# Refining a nanobody against a Nocardia TetR family regulator

The target is a TetR family transcriptional regulator from Nocardia.

Target sequence: MTGTETLSTELTAAERRAALRRLVVIFGLMNKMIELSAAGAPRQLAEHAAAARDLVGELVTDIARLP

Starting nanobody, numbered sequentially along the chain: EVQLVESGGGLVQAGDSLRLSCTASGRTSSIKSVAWFRQAPGKEREFVSVILWRLGSPDYADSVRGRFSISADSAKNTVYLQMNSLKPEDTAVYYCAVSPRYLLLKPLRPESYDHWGQGTQVTVSS

Here is the predicted structure of the unmutated complex.
Amino acid sequence: MTGTETLSTELTAAERRAALRRLVVIFGLMNKMIELSAAGAPRQLAEHAAAARDLVGELVTDIARLP
Amino acid sequence: EVQLVESGGGLVQAGDSLRLSCTASGRTSSIKSVAWFRQAPGKEREFVSVILWRLGSPDYADSVRGRFSISADSAKNTVYLQMNSLKPEDTAVYYCAVSPRYLLLKPLRPESYDHWGQGTQVTVSS
Repeated sequence: MTGTETLSTELTAAERRAALRRLVVIFGLMNKMIELSAAGAPRQLAEHAAAARDLVGELVTDIARLP
Repeated sequence: EVQLVESGGGLVQAGDSLRLSCTASGRTSSIKSVAWFRQAPGKEREFVSVILWRLGSPDYADSVRGRFSISADSAKNTVYLQMNSLKPEDTAVYYCAVSPRYLLLKPLRPESYDHWGQGTQVTVSS
């Protein structure tokens, strides 16, 4: 058996709750994008899409850094 | 480069309110997350509150939830921390900090933040 090591990316309970709240932000951005597309608001749509992409990209990067 | 200046600290009585301001200058367009941390003598720096700079979505440490309120005015490059019902346990140096990342997983950790203000002292007497 390999030795026990504390992973630097382990989340506390408080951190898990905060992360869940921030994931809800991504969901909200996607819902707003649907609304803005229907309203024909391309500048606001692009802003929300960029934010959603950046949030997802950060999550992917954080997961990729797990040992 | 980003510079942060906190203001609004002072000496108040338990039960009082105080509003802190953090004004950013320089390359502020890259800021995505803004947080307040505090450090009492002999203790480690502690997360207080965070907000997404242009998106809102505030969050708080359990010890201040319901009493403190974070808000941002991106037109003024300023983040506020409204502190109500202050207690002696809130006595600390308060720091604002910013990150160019949304910090989905680790917004509570000081090492996630790139730039820090000098701090402003808040003292709450009983």

All structures and binding outcomes here are computed predictions rather than measurements.

## Round 1: L52E + L108H

Binder L52, in CDR2, grazes target R22 and V25, while L108, in CDR3, rests against target A14 and E15. The pair is expected to hurt binding severely. No reliable pose emerges; either polar replacement may spoil a hydrophobic contact. The starting design remains the current lead.

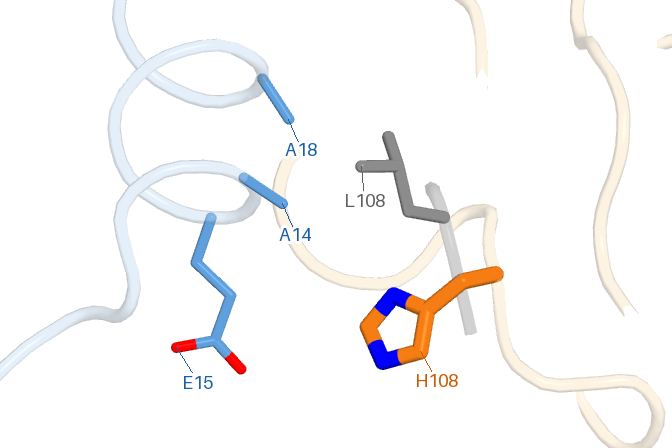
L108H near target A14, E15 and A18, with the old side chain gray, the new one orange and target residues blue. In every panel, a dashed line is a polar contact in that particular model; some don't hold up in repeat predictions, and the text doesn't count them.

## Round 2: Y102K

In CDR3, Y102 lies against target A51, D54, L55 and E58, with backbone hydrogen bonds to target R22 and E58. Lysine scores below the current lead and is dropped. Its pose is uncertain, but acidic neighbors alone are apparently not enough to accommodate a long, positive side chain.

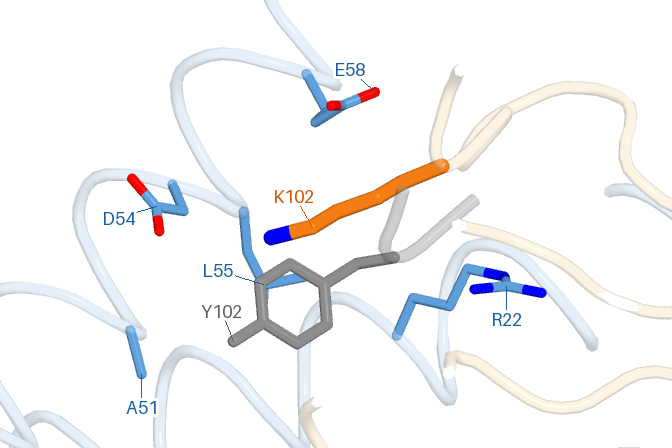
Y102K beside target R22, A51, D54, L55 and E58.

## Round 3: S57F + P107W

S57, in CDR2, brushes target V25, and P107, in CDR3, leans on target R22. The calculation disfavors the pair, which is discarded. Without a dependable pose, crowding by either aromatic ring and loss of proline's rigidity are both possible causes.

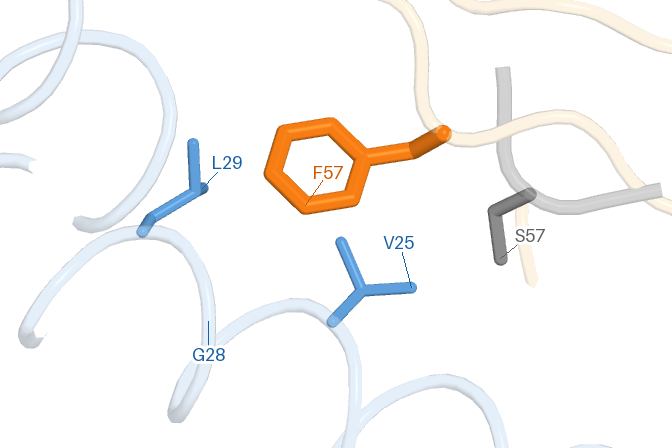
S57F near target V25, G28 and L29.

## Round 4: Y102N

Asparagine replaces the ring that spans target A51, D54, L55 and E58. The variant scores level with the current lead and is not adopted. N102 gives up target A51 and D54 but keeps its backbone bonds and adds a hydrogen bond to target E58, with which binder K32 now forms a salt bridge. These polar gains may offset the lost packing.

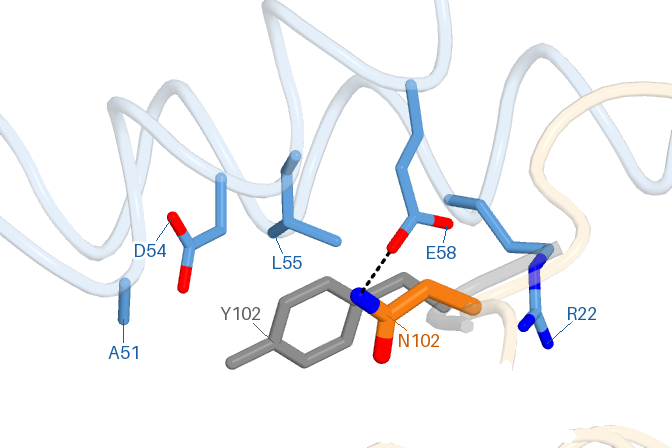
Y102N beside target R22, A51, D54, L55 and E58.

## Round 5: P107E

Glutamate replaces the proline resting against target R22. This is predicted to destabilize the complex and is rejected. A salt bridge might seem possible, but the model settles on no clear pose. Proline's restraint on the loop may matter more than charge pairing.

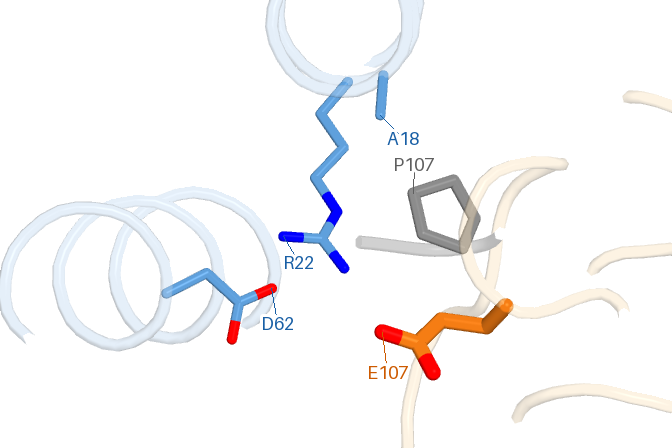
P107E near target A18, R22 and D62.

## Round 6: L105R + K106L

Within CDR3, L105 contacts target L59 and D62, and K106 contacts target T9 and L11. Together the mutations are expected to hurt, so neither is kept. The pose is unresolved. Placing a charge against target L59 could be costly, although the two effects cannot be separated.

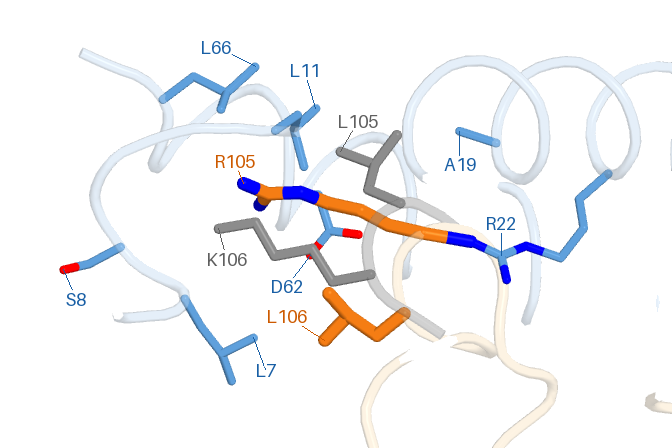
L105R + K106L among target L7, S8, L11, A19, R22, D62 and L66.

## Round 7: Y102F

This mutation removes the hydroxyl from the ring lying along target A51, D54, L55 and E58. Predicted binding is essentially unchanged, and the current lead stays. F102 loses target A51 but retains the other contacts, suggesting that the hydroxyl contributes little.

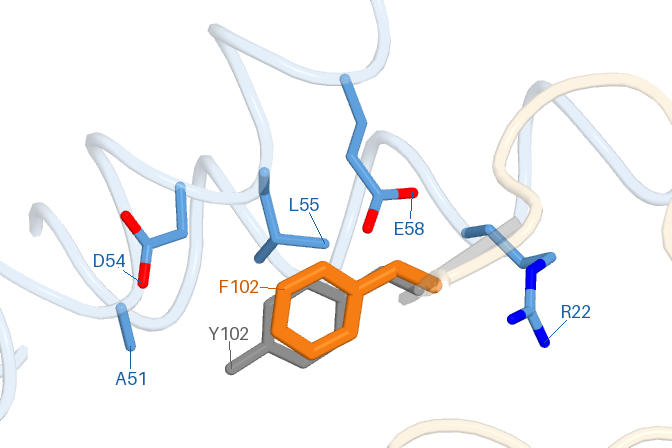
Y102F beside target R22, A51, D54, L55 and E58.

## Round 8: L103A + K106N

The backbone of L103, in CDR3, hydrogen-bonds to target R22 and E58, while K106 touches target T9 and L11. The double mutant scores below the current lead and is set aside. It cannot be placed reliably; shortening either side chain may leave the loop less well supported.

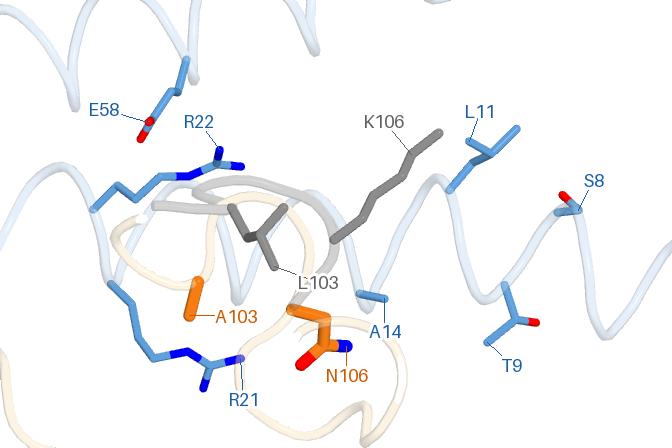
L103A + K106N near target S8, T9, L11, A14, R21, R22 and E58.

## Round 9: L104F + K106N

L104, in CDR3, sits among target R22, L55 and L59, and K106 meets target T9 and L11. The calculation is indifferent to this pair, which is not carried forward. F104 loses target L55 but reaches A19, I26, E58 and D62, the last with a backbone hydrogen bond. N106 makes no lasting contact, and binder L105 loses target L59, so gains and losses may cancel.

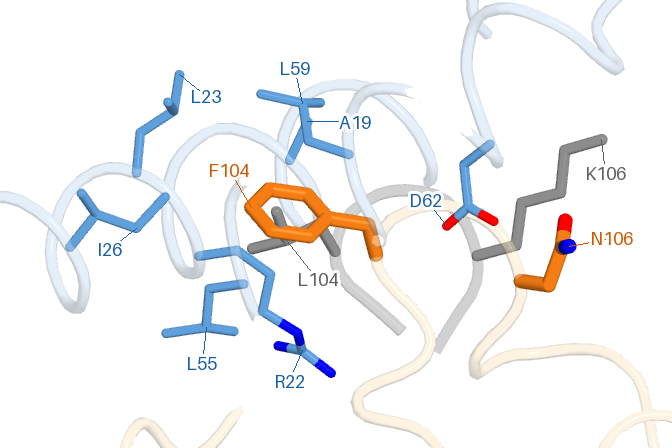
L104F + K106N, with target A19, R22, L23, I26, L55, L59 and D62.

## Round 10: L103D

Aspartate replaces the leucine whose backbone bonds to target R22 and E58. The mutation is disfavored by the calculation and dropped. No trustworthy pose is available, and backbone contacts alone do not explain the loss. Leucine's side chain may help hold the loop in shape.

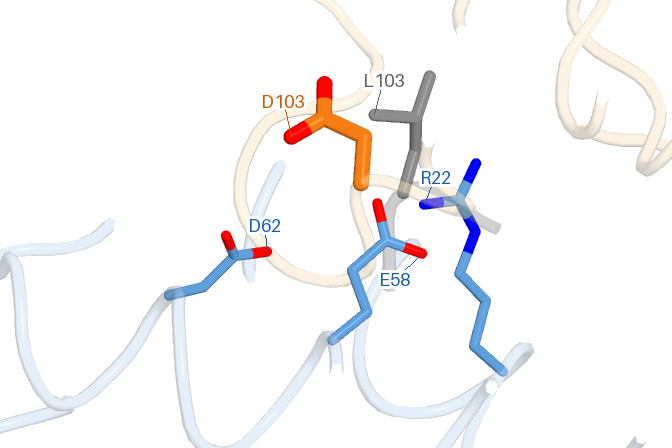
L103D near target R22, E58 and D62.

## Round 11: Y102N + L104M

Y102 covers target A51, D54, L55 and E58, while L104 nestles among target R22, L55 and L59. The combination is predicted to stabilize the complex and becomes the current lead.

M104 keeps leucine's partners and adds target I26 and E58. The backbones of binder M104 and L105 now hydrogen-bond to target D62, and N102 again bonds to target E58. Since Y102N alone was neutral, methionine probably supplies the gain, at least alongside N102. Its flexible, nonpolar chain may fit better between the target helices.

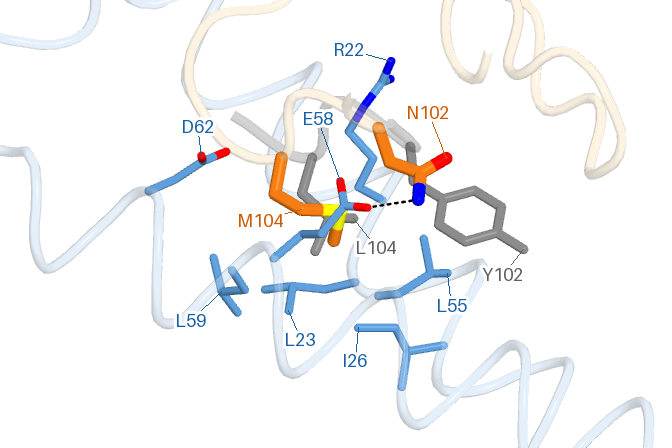
Y102N + L104M among target R22, L23, I26, L55, E58, L59 and D62.

## Round 12: S33D + R101Q

S33, in CDR1, has no stable target contact. R101, in CDR3, forms a salt bridge with target D62 but lies near the like-charged target R65. The pair is expected to help, and both mutations enter the current lead.

D33 forms a salt bridge with target R22, and binder L52 and L55 settle against target V25. Q101 only skims target E58, D62 and R65. Either the new charge pair or relief of repulsion could explain the gain.

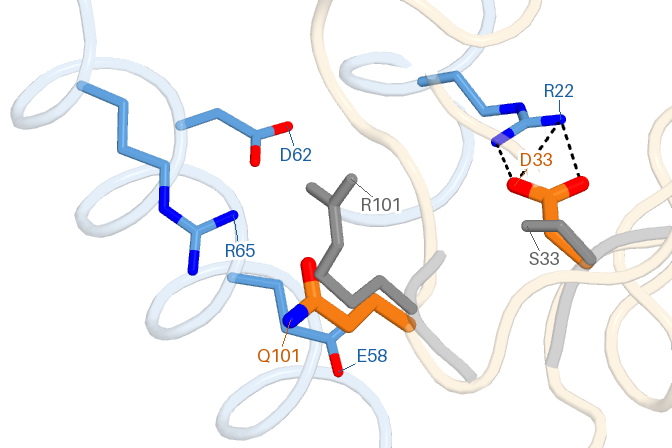
S33D + R101Q near target R22, E58, D62 and R65.

## Round 13: V50W + D59K

In CDR2, V50 lightly touches target R22, and D59 lies against target R21. This variant scores far below the current lead and is rejected. Its pose is uncertain. Lysine would bring positive charge to an arginine-rich surface and tryptophan could crowd it, but neither is tested alone.

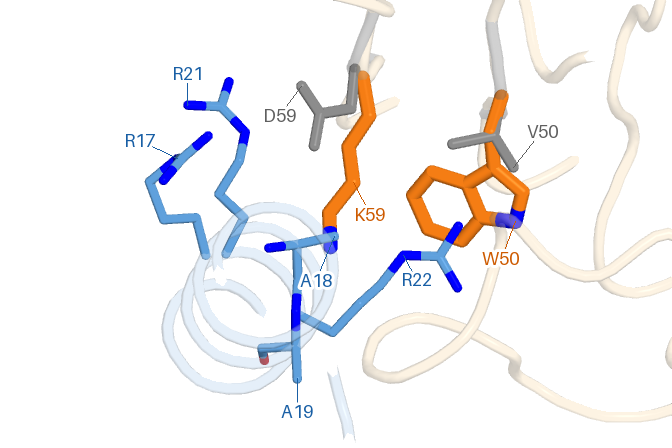
V50W + D59K, laid onto the current lead's pose, with target R17, A18, A19, R21 and R22.

## Round 14: L103F

In the current lead, L103 contacts target R22 through a backbone hydrogen bond. Phenylalanine is predicted to destabilize the complex greatly and is not retained. That bond survives, although binder P58 loses its backbone bond to target R21 and binder R65 approaches the same arginine. These shifts hardly explain so large a penalty; the loop may depend on leucine's particular shape.

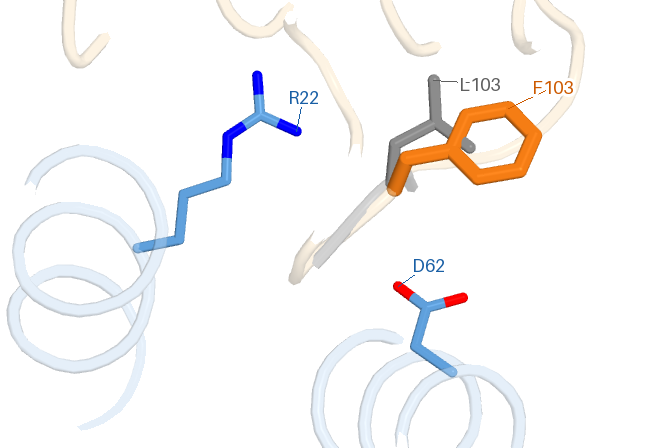
L103F near target R22 and D62.

## Round 15: Q101R

Q101 makes only glancing contact with target E58, D62 and R65. Restoring arginine is favored by the calculation, giving a new current lead.

R101 forms salt bridges with target E58 and D62, hydrogen-bonds to the target E58 backbone and rests against target T61. These gains apparently outweigh repulsion from target R65 and the loss of a hydrogen bond from binder N102 to target E58. This design differs from the round 11 lead only by S33D, so aspartate accounts for the improvement over that design.

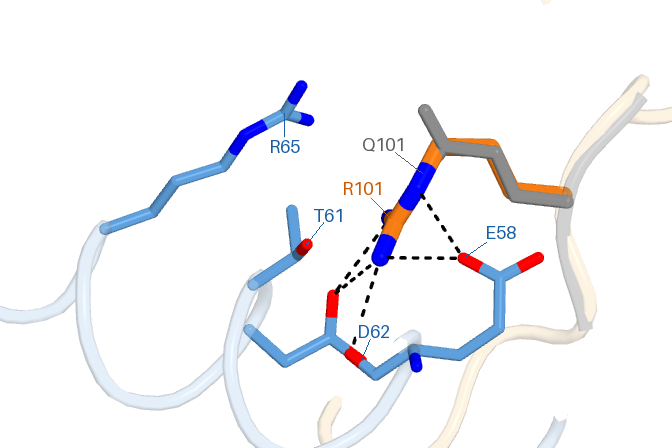
Q101R beside target E58, T61, D62 and R65.

## Round 16: L108E

L108 now covers target A14, E15 and A18. Glutamate is expected to hurt binding sharply and is discarded. E108 retains only target A14, while binder R109 loses its packing against target E15 and its hydrogen bond to the target S8 backbone. Lost hydrophobic coverage and repulsion from target E15 are likely causes.

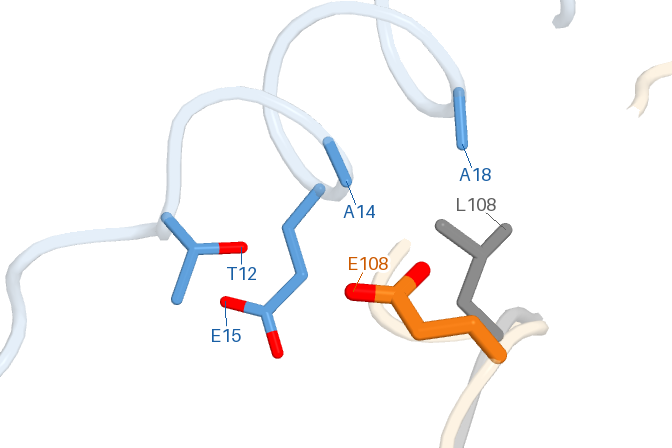
L108E near target T12, A14, E15 and A18.

## Round 17: N102V + L108W

N102 touches target L55 and E58, bonding to the latter through its backbone, and L108 lies over target A14, E15 and A18. The calculation strongly disfavors the pair, so the current lead stands. No convincing pose results. Branched valine might distort the loop, or tryptophan might be too bulky.

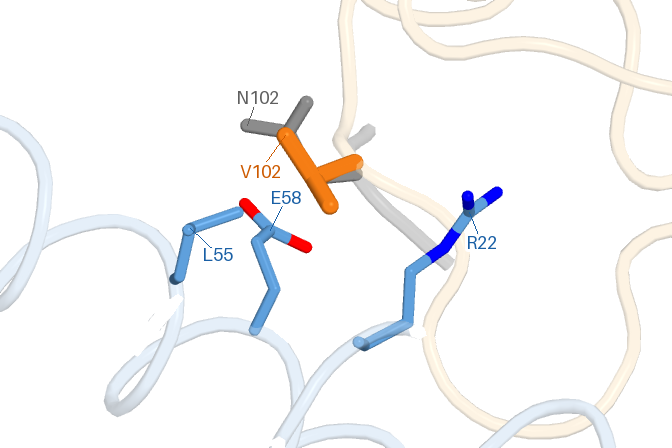
N102V beside target R22, L55 and E58.

## What the target wants

The best design comes from round 15. It carries S33D + Y102N + L104M and is predicted to bind far better than the start, with a confidently modelled interface.

Final sequence: EVQLVESGGGLVQAGDSLRLSCTASGRTSSIKDVAWFRQAPGKEREFVSVILWRLGSPDYADSVRGRFSISADSAKNTVYLQMNSLKPEDTAVYYCAVSPRNLMLKPLRPESYDHWGQGTQVTVSS

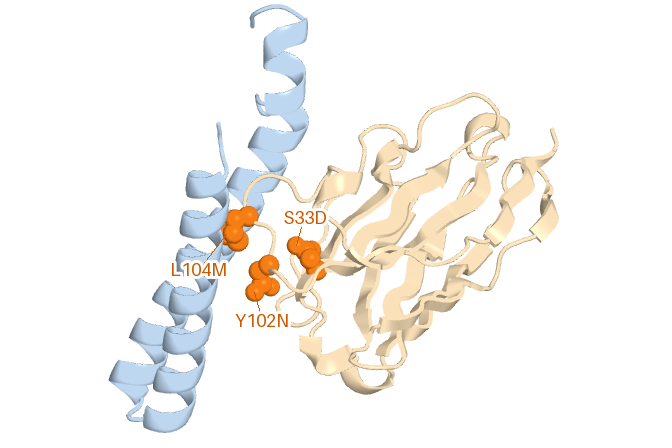
The whole final complex, with the target pale blue, the binder pale orange and side chains that differ from the start as orange spheres.

The predictions favor a hydrophobic CDR3 core flanked by complementary charges. Binder M104 reaches target I26, L55 and L59, while binder L105 covers target L59, I63 and L66. Binder position 102 accepts tyrosine, phenylalanine or asparagine, all of which preserve its backbone bonding. Leucine at 103 and 108 and proline at 107 are best retained.

Around that core, acidic binder residues meet the target's arginines: D33 pairs with R22, D59 with R21 and framework D62 with R17. Conversely, binder R101 pairs with target E58 and D62, and binder R109 with target E15.

The calculations argue against lysine at binder position 102, aspartate or phenylalanine at 103, and glutamate at 107 or 108. Tryptophan at 50, 107 or 108 and positive charge at 59 or 105 also appear in disfavored designs, though only alongside other mutations, so those warnings are less certain.